Fitting an antibody to a Streptomycetaceae DUF6193 protein

The surface that the antibody covered was a patchwork of helices, strands and loops, with exposed tryptophans and a methionine among charged side chains. It belonged to a DUF6193 family natural product biosynthesis protein from Streptomycetaceae. All interfaces here were modelled, and all effects on binding were predicted from those models, not measured.

Target: MTIDGMDGERDREWRAALGAWRPPHKAGDWASPAMWRLLQLAVDEPVLRALFPWTSMNELHVSTTGDFRDYRSESFPAISASASGFVVMAHPWGLEHVVLETSDPVAALACMVRLMEDRLPAP

Starting antibody Fv: VH: QVQLVQSGAEVKKPGSSVKVSCKASGYTFTRYYINWVRQAPGQGLEWMGEINPSNGNTYYNEKFKAKATITADKSTSTAYMELSSLRSEDTAVYYCARKVKIRGRIEDYWGQGTTVTVSS VL: DIQMTQSPSSLSASVGDRVTITCRASQDIRFFLNWYQQKPGKAPKLLIYYADELESGVPSRFSGSGSGTDFTFTISSLQPEDIATYFCQQNQFYPATFGGGTKVEIK

Numbering runs sequentially along each chain, and residues without a chain label are the target's. Initially, the heavy-chain loops met W30, E59, W93, L95 and E96. The light-chain loops covered W54 through N58 and reached helical residues including A20, W21, F68, R69 and R72. Each round began from the reference, the best design up to that point.

1. Heavy-chain Y33Q with light-chain F93I and Y94W sent computed binding sharply down. Heavy-chain Y33 had rested on L95, light-chain F93 on A20 and W21, and light-chain Y94 on W30, M57 and N58. The variant could not be placed reliably on the target, so no new contacts could explain the drop. The starting design remained the reference.

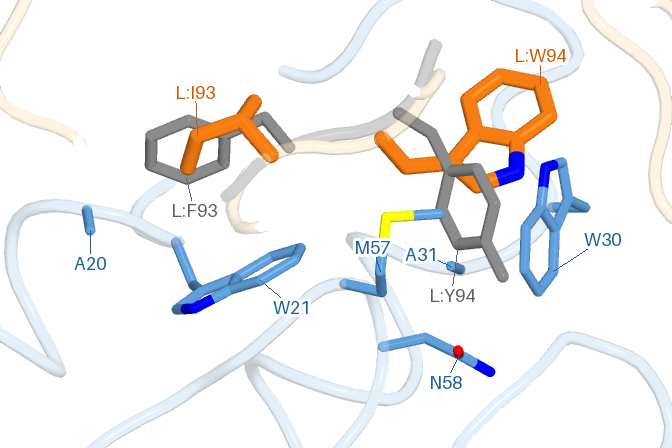
Light-chain Y94W and F93I, with old side chains gray, new ones orange, and target A20, W21, W30, M57 and N58 blue. In every panel, a dashed line is a polar contact in that particular model; only those that persist from model to model count as bonds in the text.

2. Light-chain F93L alone was predicted to weaken binding greatly and was discarded. No dependable bound arrangement emerged. Leucine is hydrophobic but lacks phenylalanine's broad, flat ring, which suggested that shape mattered against A20 and W21.

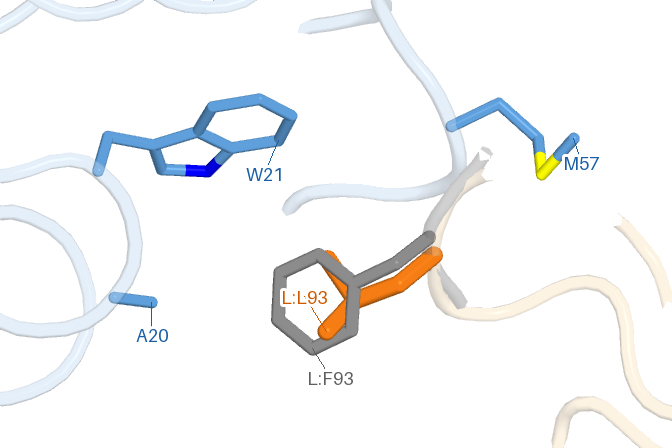
Light-chain F93L beside target A20, W21 and M57.

3. With heavy-chain K101I and light-chain F31T and F93Y, predicted affinity fell, and the reference stood. The isoleucine lay against E59 and made a backbone hydrogen bond with W93, but lacked the lysine's salt bridge to E59, which heavy-chain R105 took up. The threonine still met F68, whereas the tyrosine left A20 and W21 and only grazed M57. Light-chain D52 also lost its salt bridge to R69. Any of these losses could have contributed.

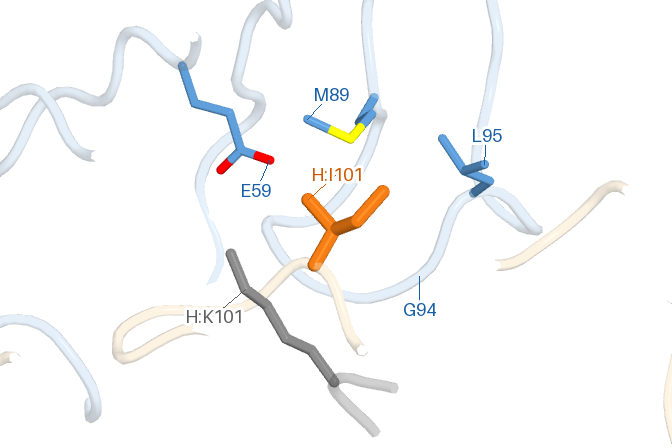
Heavy-chain K101I near target E59, G94 and L95, with the old binder laid onto the new pose.

4. Light-chain Y50D, E53G and F93Y together were predicted to be harmful and were not kept. The aspartate hydrogen-bonded to Y71 and made a backbone hydrogen bond with R72, where its predecessor had no steady partner. The new tyrosine stayed on A20 and W21 this time. Glycine, however, gave up the glutamate's packing and salt bridge with R72, and a new bridge from light-chain D52 to that arginine may have been insufficient compensation.

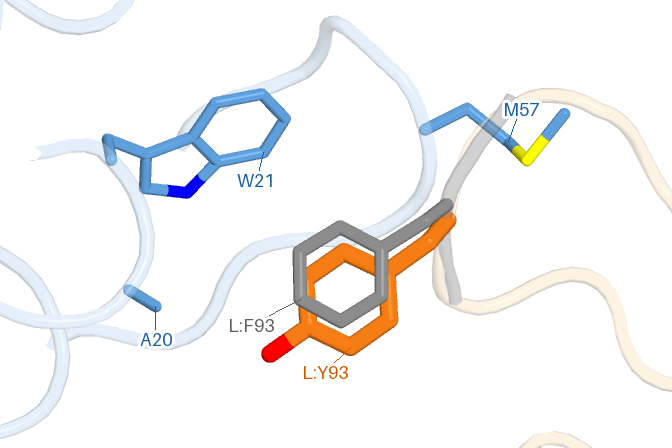
Light-chain F93Y with target A20, W21 and M57.

5. Computed binding went down with light-chain Y50F, leaving the reference unchanged. The phenylalanine settled against R72, although the tyrosine had made no consistent target contact. The contacts therefore did not explain the cost of removing the hydroxyl.

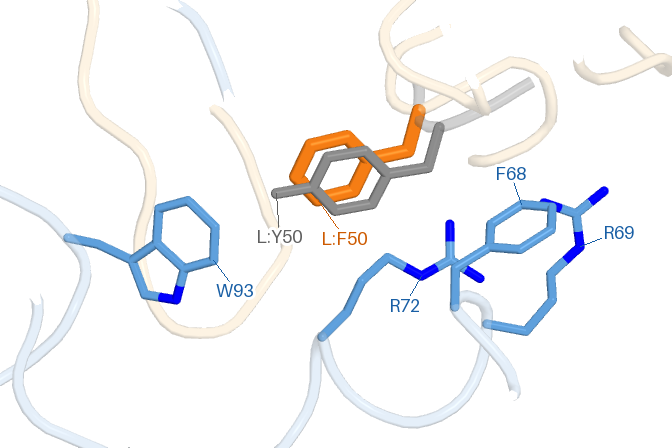
Light-chain Y50F among target F68, R69, R72 and W93.

6. The single replacement light-chain N91D lowered predicted affinity and was dropped. Both residues made a backbone hydrogen bond with S56 and lay against M57. Since their shapes are similar, the likely cost was placing a negative charge beside a hydrophobic methionine without a compensating salt bridge.

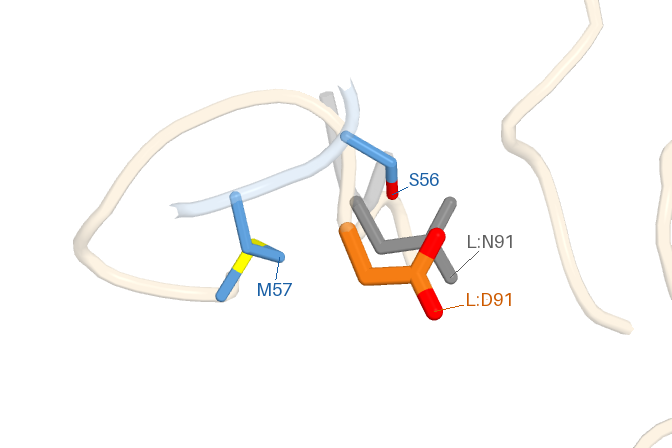
Light-chain N91D next to target S56 and M57.

7. Heavy-chain R103T with light-chain E53W and N91Q was predicted to strengthen binding, and this design became the reference. Where the arginine had leaned on W93, the compact threonine fitted against W54 and P92 and hydrogen-bonded to the P92 backbone. The tryptophan lay against R72 without the former salt bridge, and the glutamine kept the S56 bond but not the M57 contact. W30 exchanged light-chain Y94 for heavy-chain N57 and T58 as partners, and heavy-chain Y33 bonded to S80. A closer heavy-chain fit may have helped, but no replacement was tested alone.

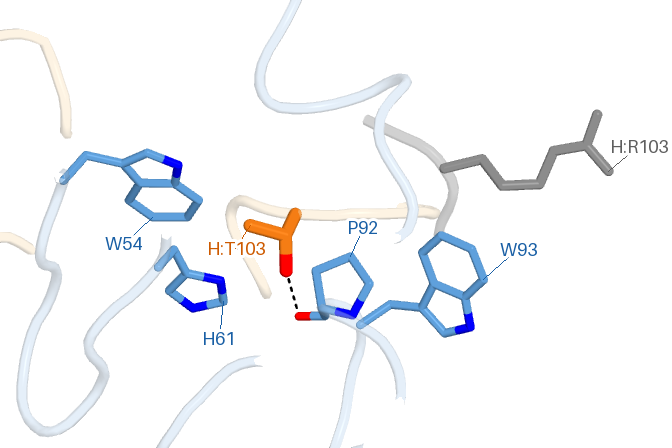
Heavy-chain R103T near target W54, P92 and W93, with the old binder superimposed on the new pose.

8. Predicted affinity fell steeply with heavy-chain N57Y and light-chain Q91L and Q92L, so none was retained. The tyrosine still covered W30 but lost the asparagine's hydrogen bond to the A83 backbone. Light-chain L91 lost the S56 bond, and light-chain L92 kept its backbone pairing with M57 but lost the bond to T55. Together, these losses suggested that hydrophobic bulk was a poor substitute for the amides along the target's exposed backbone.

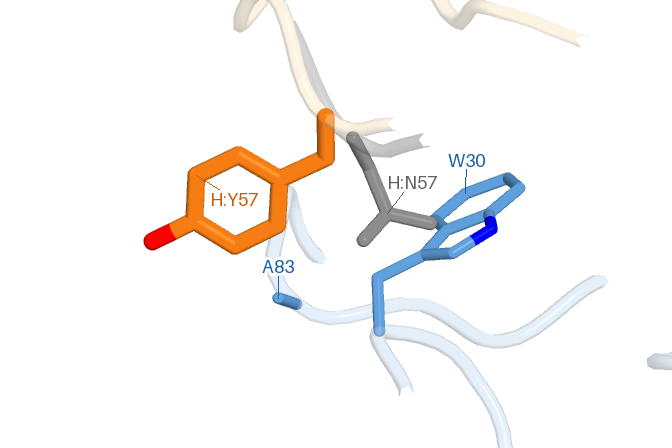
Heavy-chain N57Y beside target W30 and A83, with the old binder overlaid on the new pose.

9. Heavy-chain S54P plus light-chain Y50N and Y94V was predicted to be very harmful and was set aside. In the reference, the serine had no steady target contact, light-chain Y50 lay on F68 and R72, and light-chain Y94 touched A31 and M57 and hydrogen-bonded to N58. Removing both rings, or constraining a loop with proline, could have been responsible, but the variant's placement was too uncertain to tell.

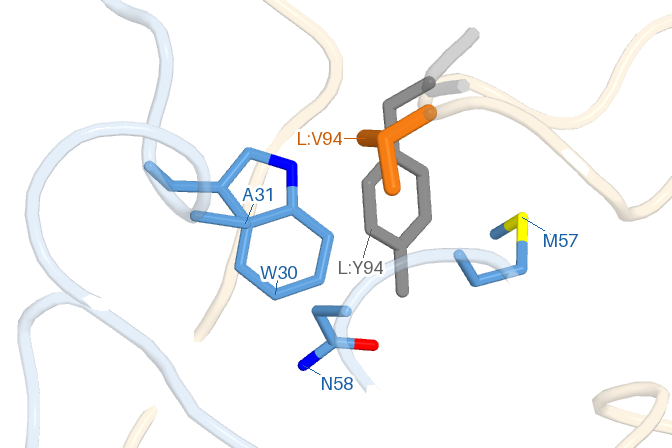
Light-chain Y94V with target W30, A31, M57 and N58.

10. Combining heavy-chain R31F with light-chain F31Y and Y94Q drove computed binding far down, and the reference held. The phenylalanine lost the arginine's salt bridge to E96 and backbone bond with L95. Light-chain Y31 preserved the contacts with F68 and Y71, while the glutamine met W30 and M57 but released A31 and N58. The whole antibody shifted and shed heavy-chain contacts with W30 and S80, so the disruption extended beyond the replaced positions.

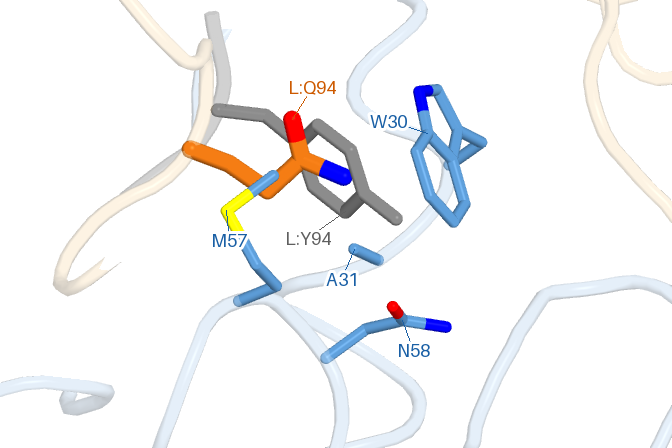
Light-chain Y94Q near target W30, A31, M57 and N58.

11. Predicted affinity rose with heavy-chain T58V, which was carried forward. Valine resembles threonine with a methyl in place of the hydroxyl, and the backbone hydrogen bond to W30 survived. Heavy-chain Y33 gained a hydrogen bond to E59, and heavy-chain T103 reached Y71. The benefit was probably indirect, perhaps through a small adjustment of the loop.

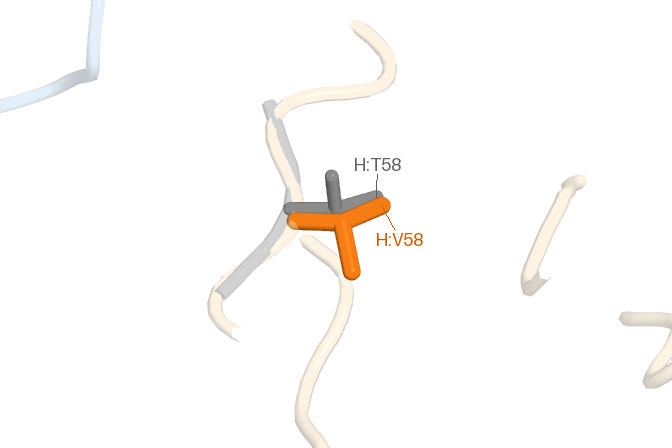
Heavy-chain T58V, with no target residue close enough to be drawn.

12. Heavy-chain R31Y with light-chain F31V and W53E was predicted to be helpful, giving a new reference. The tyrosine stayed against E96, trading the salt bridge for a backbone bond with L95. Valine kept the F68 contact but not the one with R69. The restored glutamate formed salt bridges with R69 and R72, a plausible charge match where tryptophan had only rested against them. Heavy-chain K101 also gained contacts with M57 and N58, while heavy-chain T103 left Y71 and P92. The credit belonged to the set as a whole.

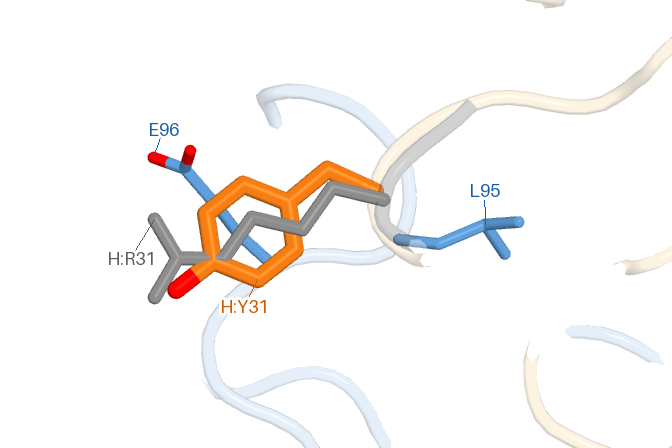
Heavy-chain R31Y beside target L95 and E96.

13. Light-chain Y94M on its own was predicted to weaken binding severely and was rejected. Methionine still touched M57 and N58, but lost the A31 contact and the hydrogen bond to N58. Heavy-chain Y33 also let go of E59, and heavy-chain N57 of W30. Tyrosine's rigid ring and hydroxyl appeared to support both the local fit and the neighbouring heavy-chain contacts.

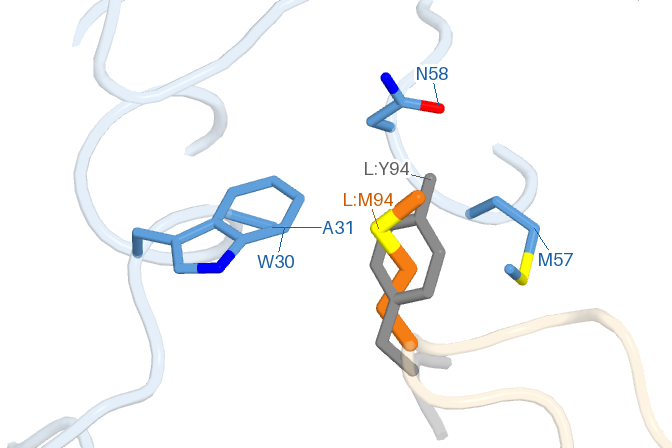
Light-chain Y94M among target W30, A31, M57 and N58.

14. After heavy-chain Y31F and Y32I with light-chain F93E, computed binding went down by a wide margin, and the reference was retained. The phenylalanine preserved the contacts with L95 and E96, and the isoleucine, like its predecessor, only brushed L95. The glutamate abandoned A20 and W21, while heavy-chain Y33 lost E59. Bringing a charge to that hydrophobic patch was the likeliest cause, consistent with the sensitivity seen in round 2, though it was not isolated.

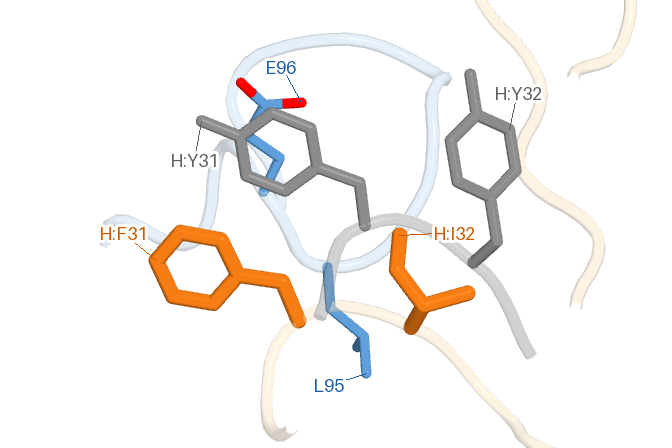
Heavy-chain Y31F and Y32I with target L95 and E96.

The best design came from round 12, and its predicted binding was far stronger than that of the start. It carried heavy-chain R31Y, T58V and R103T and light-chain F31V and N91Q, with light-chain E53 restored.

Final antibody Fv: VH: QVQLVQSGAEVKKPGSSVKVSCKASGYTFTYYYINWVRQAPGQGLEWMGEINPSNGNVYYNEKFKAKATITADKSTSTAYMELSSLRSEDTAVYYCARKVKITGRIEDYWGQGTTVTVSS VL: DIQMTQSPSSLSASVGDRVTITCRASQDIRVFLNWYQQKPGKAPKLLIYYADELESGVPSRFSGSGSGTDFTFTISSLQPEDIATYFCQQQQFYPATFGGGTKVEIK

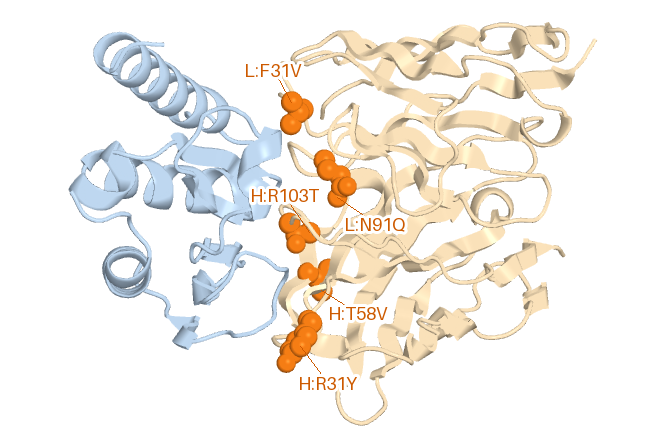
The whole final complex, with the target pale blue, the binder pale orange and side chains that differ from the start as orange spheres.

The predictions most clearly favored two aromatic anchors: light-chain F93 against A20 and W21, and light-chain Y94 against A31, M57 and N58. Every design that replaced either fared worse. Light-chain position 50 also preferred tyrosine, for unclear reasons, and heavy-chain position 58 preferred valine to threonine.

Mostly on the evidence of combined replacements, the predictions also favored neutral amides at light-chain 91 and 92 and heavy-chain 57 for hydrogen bonding, and acidic light-chain residues 52 and 53 facing R69 and R72. The preferred design placed heavy-chain Y31 and Y33 around L95, heavy-chain K101 by N58 and E59, and a compact heavy-chain T103 on W93. Heavy-chain I102 and light-chain F32, never varied, covered W54 and F68. The changes to avoid were aliphatic or charged substitutes for the anchors, a negative charge at light-chain 91, and hydrophobic replacement of the hydrogen-bonding amides together.